Side-chain variants of a minibinder against PilT

The target is the twitching motility protein PilT from Cyanophyceae.

Target sequence: MRIDEALVGVSRLFLDTAPVIYQVERIPHFMDVIDPIFDRLDRDITSVISPVTLAECLGAAIRLNLVTLEQTYLNLLDRKDVIFVETTLAIARETARIRFKYNFLQLADALQVATALQSGCEAFLTNNAQLKQVKELRMLVVKEMQV

Starting binder sequence: DMPFSTDALREALRSGDPARLDRARREIMRARVVDGVSQWDALWVIFGVFKEVLGPQAKSPDDLYQMIRDFMAA

This is the structural model for those sequences.
Amino acid sequence: MRIDEALVGVSRLFLDTAPVIYQVERIPHFMDVIDPIFDRLDRDITSVISPVTLAECLGAAIRLNLVTLEQTYLNLLDRKDVIFVETTLAIARETARIRFKYNFLQLADALQVATALQSGCEAFLTNNAQLKQVKELRMLVVKEMQV
Amino acid sequence: DMPFSTDALREALRSGDPARLDRARREIMRARVVDGVSQWDALWVIFGVFKEVLGPQAKSPDDLYQMIRDFMAA
């Protein structure tokens, strides 16, 4: 799927953990796709992340005492094009509903989907191909995208 | 259990052989693109091997992380 076609009509894009890691840690294999997408976030797309996104991103940095990397992840919260959406009661209820409907989802994945839905995201950026089964959102799988 | 061969990475780093380094890099990248492999688990494993082999040369955990970034970008 071409990036420009995938992002047609997207004003809010939910960011799953893996794409954020690819961007911040500059994982070479993914940058041909990740860089153009994040360039759009600088211009005309607002991204949404959750406490799950952040907790999963920070894990290795905290455990390995990588102070600069930890700060780089936290600096995402200062960007004007990033919205951090806390987990509310409404999101928790939607998480349970999504997990019931898609019983193959781990709790964290269902919480990510519920956060995207409750935040009005049109699309969901991930590298987990199993999430394509969730029909309520436009699922954009990094490894299936191209320039 | 392990997302890639730590023995292969260790040998490549100790030898400095470009072909072995390249093979190890490709194996790590293949593992990181597979569904279900945690990126922080991958980093944890890479860091452990780099600390073992190159730790004496590193000034800090951040320095060792930069060595990993340089290796992966080559």

All structures and binding effects described here are predicted by computation rather than measured in a laboratory.

The first design carries the binder mutation Q39W, which is predicted to weaken binding greatly. Gln39, in the binder's third helix, rests against the target's Ile21 and Tyr22. With tryptophan there, the binder cannot be placed reliably on the target. The larger ring may lack room among its present neighbours, though no contacts confirm this. The starting design remains the running best.

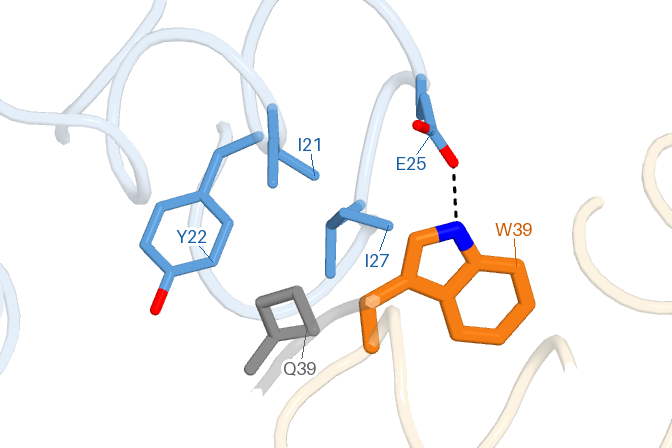
Q39W beside target Ile21, Tyr22, Glu25 and Ile27, with the old side chain in gray, the new one in orange and target residues in blue. In every panel, a dashed line is a polar contact in that particular model; the text goes by what most predictions agree on, which may be fewer bonds.

The next design pairs R32H with Y65K, and predicted binding falls sharply. Arg32, in the binder's second helix, only grazes the target, whereas Tyr65, in the fourth, hydrogen-bonds to target Glu25 and lies against Leu66 and Leu69. The variant has no dependable bound structure. Tyrosine has more contacts to lose, but the two effects cannot be separated.

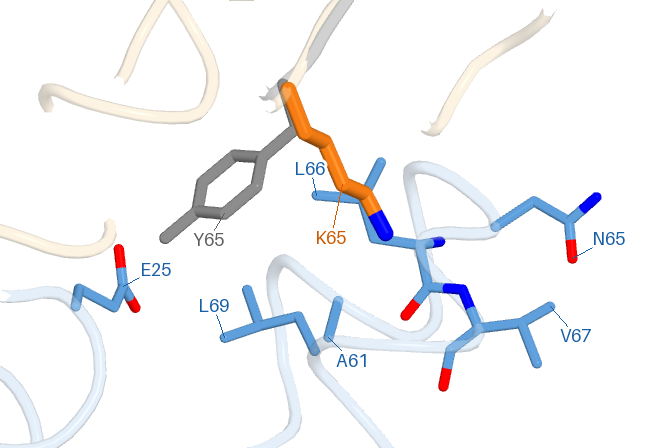
Y65K, laid onto the earlier design's pose, near target Glu25, Leu66 and Leu69.

On its own, R69L is predicted to weaken binding. Arg69, in the binder's fourth helix, touches target Arg26, bringing like charges together. Leucine would remove that repulsion, yet the binder's placement becomes uncertain, so the contacts leave the loss unexplained. Arginine stays.

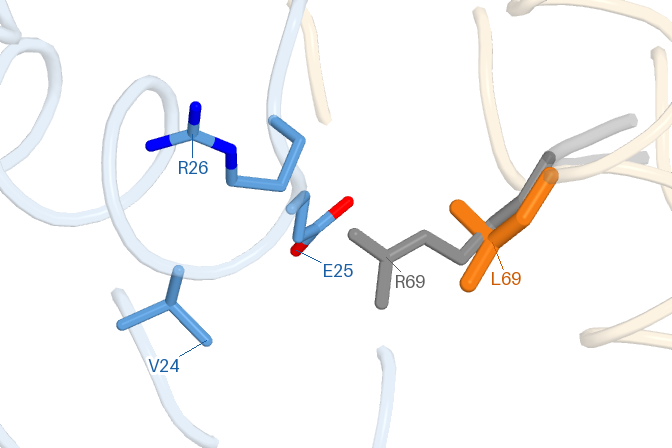
R69L beside target Val24, Glu25 and Arg26.

Combining M29S and V33L also lowers predicted affinity. Both positions lie in the binder's second helix and face a target loop, where Met29 meets Ile27, Pro28 and His29, and Val33 meets His29 and Phe30. Serine offers less nonpolar surface and leucine has a different shape from valine. Either could spoil the fit, but no reliable complex is available to check.

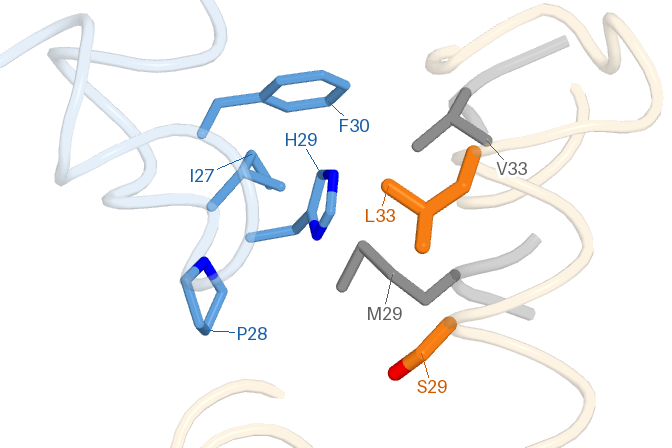
M29S and V33L beside target Ile27, Pro28, His29 and Phe30.

The mutation W44I is predicted to strengthen binding greatly. Trp44, in the binder's third helix, lies against target Arg63 and Leu64, and isoleucine keeps both partners. Elsewhere, binder Trp40 loses contact with target Arg63, and binder Tyr65 loses its hydrogen bond to Glu25. These changes do not explain the gain, although a compact hydrophobic side chain may sit more easily against this target helix. The design becomes the running best.

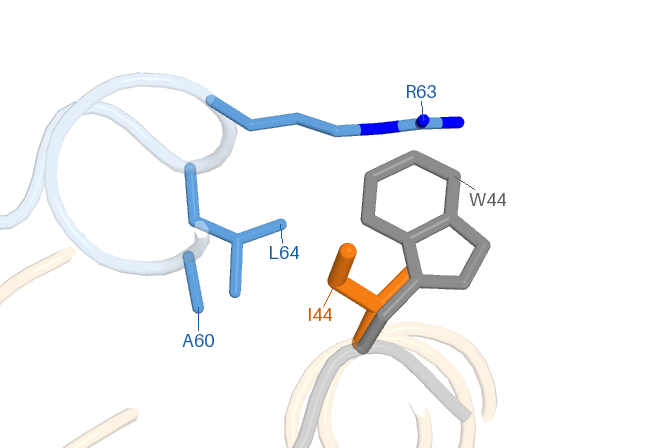
W44I beside target Ala60, Arg63 and Leu64.

On that background, Q39W and W40S together are predicted to strengthen binding. Binder Trp39 keeps the contact with target Ile21, exchanges Tyr22 for Ile27 and hydrogen-bonds to Glu25, using both its nonpolar ring and its NH group. Next to it, Ser40 largely gives up the hold that Trp40 had on target Gly59 and Ala60.

The surroundings shift too. Binder Arg32 now meets target Ile27 and bonds to the Pro28 backbone, and binder Leu43 replaces Ile44 against target Leu64. Binder Val33 leaves target Phe30, and binder Asp35 loses its salt bridge to Lys143. Since Q39W fares poorly in the starting design, smaller residues at 40, 44 or both may be what accommodates the ring. Both mutations are carried forward.

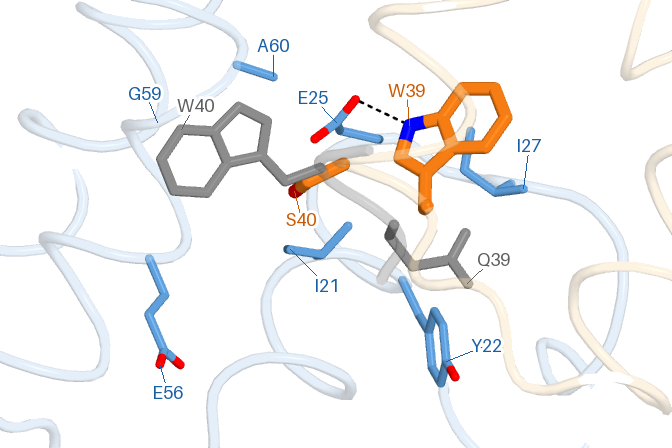
Q39W and W40S with target Ile21, Tyr22, Glu25, Ile27, Gly59 and Ala60.

With P61N and R69L, predicted binding is weaker. Pro61, in the binder's fourth helix, sits against target Asn65, while asparagine bonds to the backbone of target Leu64 instead. In the running best, binder Arg69 touches target Glu25 and Arg26 and bonds to the Glu25 backbone. Leucine cannot make that bond and hardly reaches the target. Binder Arg32 also loses its backbone bond. The result agrees with R69L alone, leaving the effect of P61N uncertain.

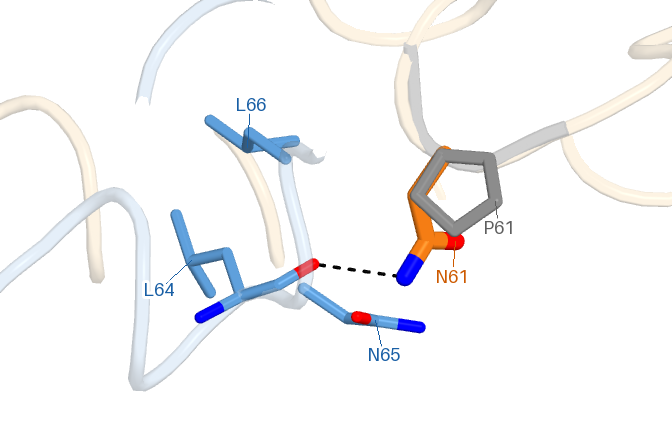
P61N beside target Leu64, Asn65 and Leu66.

A design with V33F and D62A is predicted to bind far more weakly. Asp62, in the binder's fourth helix, touches target Leu66 and Thr68 and hydrogen-bonds to the backbone of Val67 and Thr68 and to the Thr68 side chain. Alanine is too short and too nonpolar to replace it. Binder Phe33 finds no stable partner where valine touched target His29, and binder Arg32 and Phe47 lose contacts as well. Either mutation could contribute.

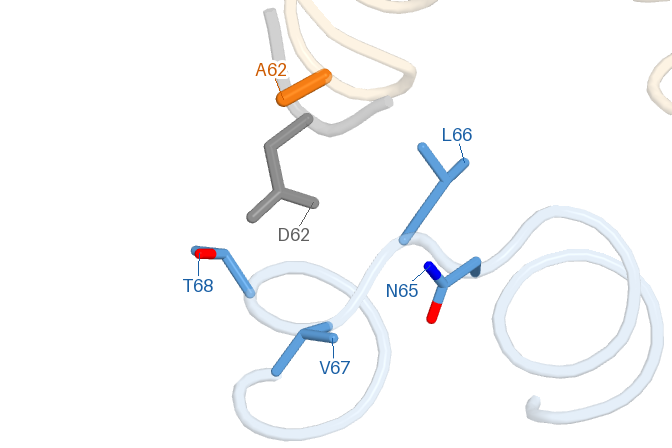
D62A beside target Asn65, Leu66, Val67 and Thr68.

The pair W39Y and P61S is predicted to weaken binding. Binder Tyr39 still covers target Ile21 and Ile27 but lacks tryptophan's hydrogen bond to Glu25. Ser61 trades proline's contact with target Asn65 for a bond to the Leu64 backbone. The binder's Arg32 and Arg69 also lose their bonds to the target backbone, and the new contacts apparently fail to compensate.

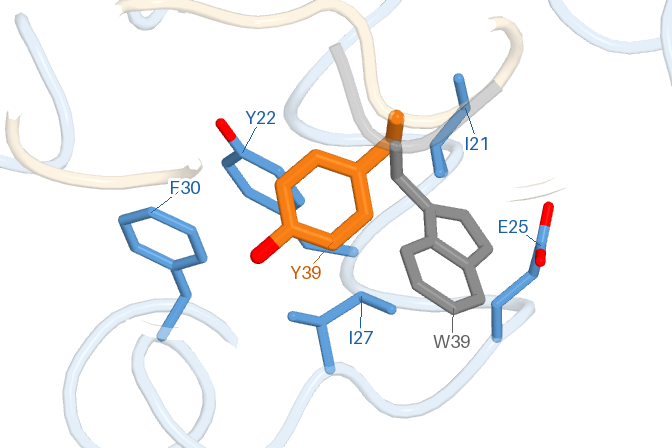
W39Y among target Ile21, Tyr22, Glu25, Ile27 and Phe30.

Introduced alone, D62K causes a large drop in predicted affinity. Lysine only brushes target Leu66 and Thr68, and the aspartate's hydrogen bonds vanish. Backbone NH groups near the start of a helix generally welcome a carboxylate, so a positive side chain is probably a poor match here. The binder also loses contacts from Met29 and Arg32 to target Pro28, and from Phe47 to target Leu66.

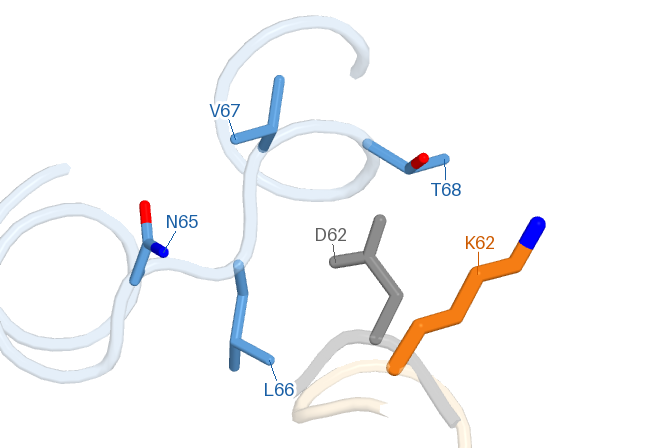
D62K beside target Asn65, Leu66, Val67 and Thr68.

Together, F47L and Y65K are predicted to weaken binding severely. Phe47, in the binder's third helix, covers target Leu64 and Leu66, while binder Tyr65 covers Leu66 and Leu69 and, in the running best, again bonds to Glu25. Removing both rings plausibly leaves this leucine patch poorly buried, although the variant yields no trustworthy arrangement to inspect.

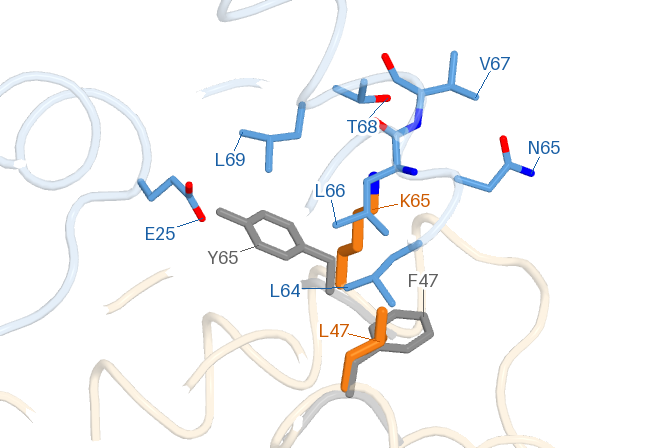
F47L and Y65K, laid onto the earlier design's pose, near target Glu25, Leu64, Leu66 and Leu69.

When W39Y is combined with D41E, predicted binding declines. This time binder Tyr39 keeps the hydrogen bond to target Glu25 along with the Ile21 and Ile27 contacts. Position 41, in the same binder helix, has no lasting target contact with either side chain. Binder Arg32 loses its hold on target Ile27 and Pro28, and binder Leu43 leaves Leu64. Tryptophan's shape may therefore matter beyond its hydrogen bond, though an effect of D41E cannot be excluded.

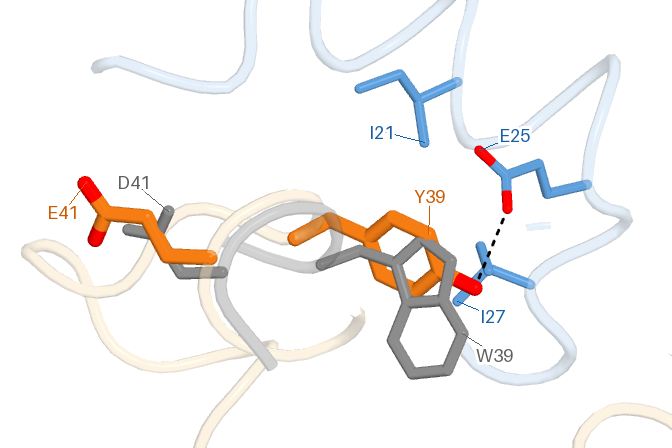
W39Y and D41E with target Ile21, Glu25 and Ile27.

A design with R32Y and D62F is predicted to strengthen binding. Binder Tyr32 preserves arginine's contact with target Ile27 and its bond to the Pro28 backbone, and adds aromatic packing against Phe30. Binder Phe62 gives up the aspartate's hydrogen bonds and its contact with target Leu66, but still lies against Thr68. Binder Val33 regains target Phe30 and binder Ile44 reaches Ala60, while contacts from Met29 to target Pro28 and from Arg69 to target Glu25 are lost. Added nonpolar burial may outweigh the missing bonds, but neither mutation can be credited alone. Both enter the running best.

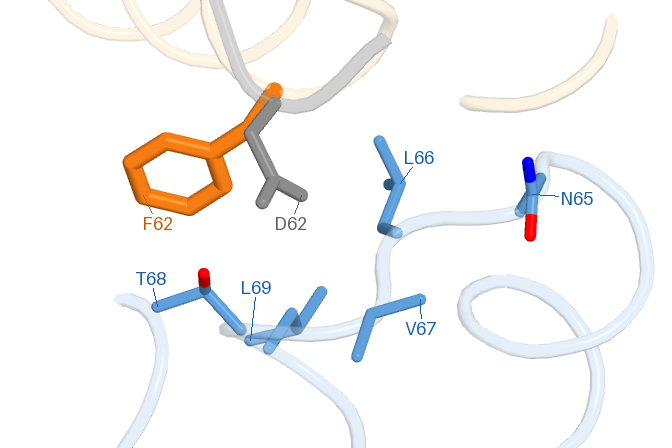
D62F beside the target stretch from Asn65 to Leu69.

Adding M29A and I44Q reduces predicted affinity. Binder Met29 by now only skims target Pro28 and His29, and alanine makes no stable contact. Binder Gln44 keeps isoleucine's contacts with target Ala60 and Arg63 and adds a hydrogen bond to Arg63, while binder Tyr32 loses its bond to Pro28. The new bond may not repay the cost of stripping water from glutamine, though losing methionine could also matter.

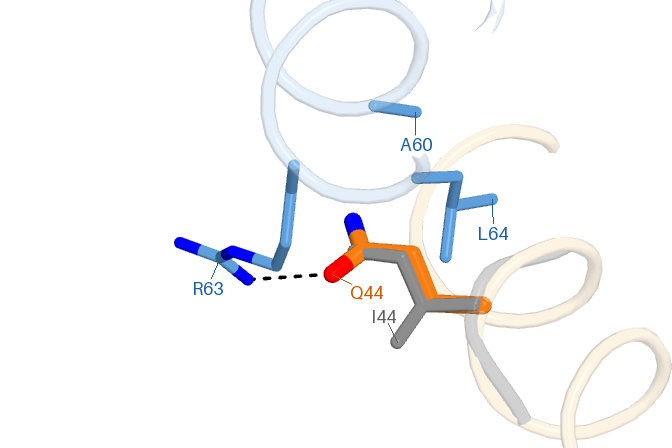
I44Q beside target Ala60, Arg63 and Leu64.

The mutations Y32D and P61F are predicted to weaken binding greatly. Binder Asp32 loses tyrosine's packing against target Ile27 and Phe30, and its carboxylate cannot donate a hydrogen bond to the Pro28 backbone. Binder Phe61, despite its size, makes only glancing contact where proline rested on target Asn65. Binder Met29 regains Pro28 and His29 on the target, apparently too little to offset these losses.

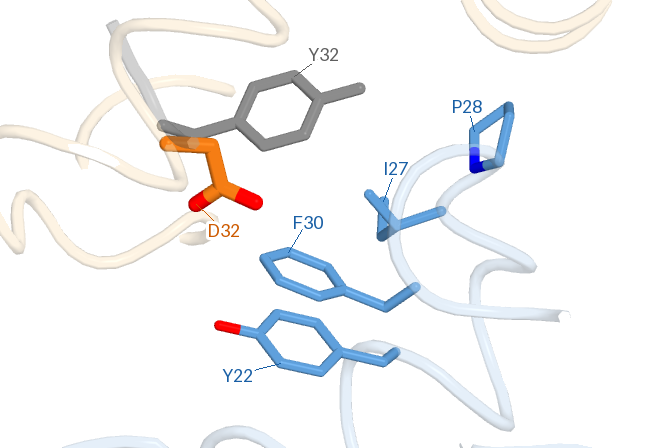
Y32D beside target Tyr22, Ile27, Pro28 and Phe30.

With I44L and Y65K, predicted binding is much weaker. Binder Leu44 keeps target Ala60 and Arg63 and adds Leu64. Binder Lys65 forms a salt bridge with target Glu25 and still touches Leu66, but loses Leu69, and binder Tyr32 loses its backbone bond. Y65K is never tested alone, yet every design containing it fares much worse, suggesting that a charge pair cannot replace the ring's packing.

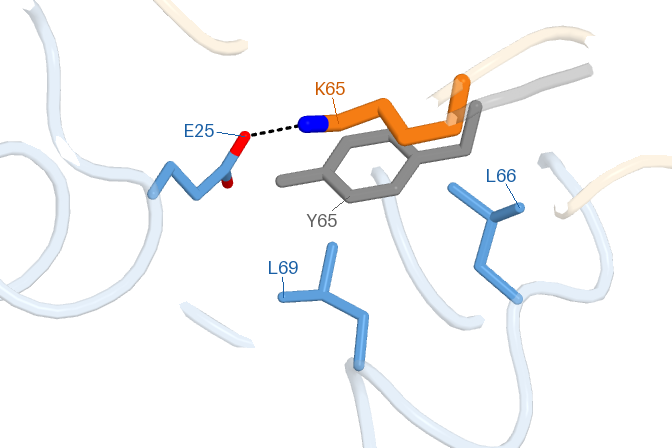
Y65K beside target Glu25, Leu66 and Leu69.

The best design overall carries R32Y, Q39W, W40S, W44I and D62F, and is predicted to bind far more strongly than the start, with a confidently modelled interface.

Final binder sequence: DMPFSTDALREALRSGDPARLDRARREIMRAYVVDGVSWSDALIVIFGVFKEVLGPQAKSPFDLYQMIRDFMAA

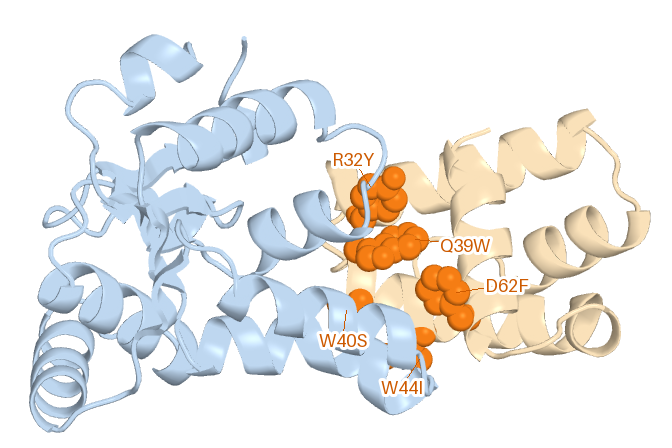
The whole final complex, with the target in pale blue, the binder in pale orange and side chains that differ from the start as orange spheres.

Against PilT, the predictions favor a largely hydrophobic face whose aromatic residues also supply hydrogen bonds. Binder Tyr32, Val33 and Trp39 cover the target's Ile21 and its loop from Ile27 to Phe30, with the aromatic side chains bonding to the Pro28 backbone and to Glu25. Binder Leu43, Phe47 and Tyr65 cover target Leu64, Leu66 and Leu69, and Tyr65 also bonds to Glu25. Isoleucine is favored at binder position 44, and Trp39 is favored in the company of Ser40 and Ile44. Position 62 can take an aspartate that bonds near target Thr68 or, at least alongside Tyr32, a phenylalanine that lies against it. The binder's Pro61 and Arg69 are best retained.

The predictions disfavor lysine at 62, leucine at 69, and tryptophans at 39, 40 and 44 together. Less directly, paired mutations argue against lysine at 65, aspartate at 32, tyrosine at 39, glutamine at 44, alanine at 62 and larger residues at 33. Designs that gain a hydrogen bond or salt bridge are often still predicted to bind more weakly when other contacts slip.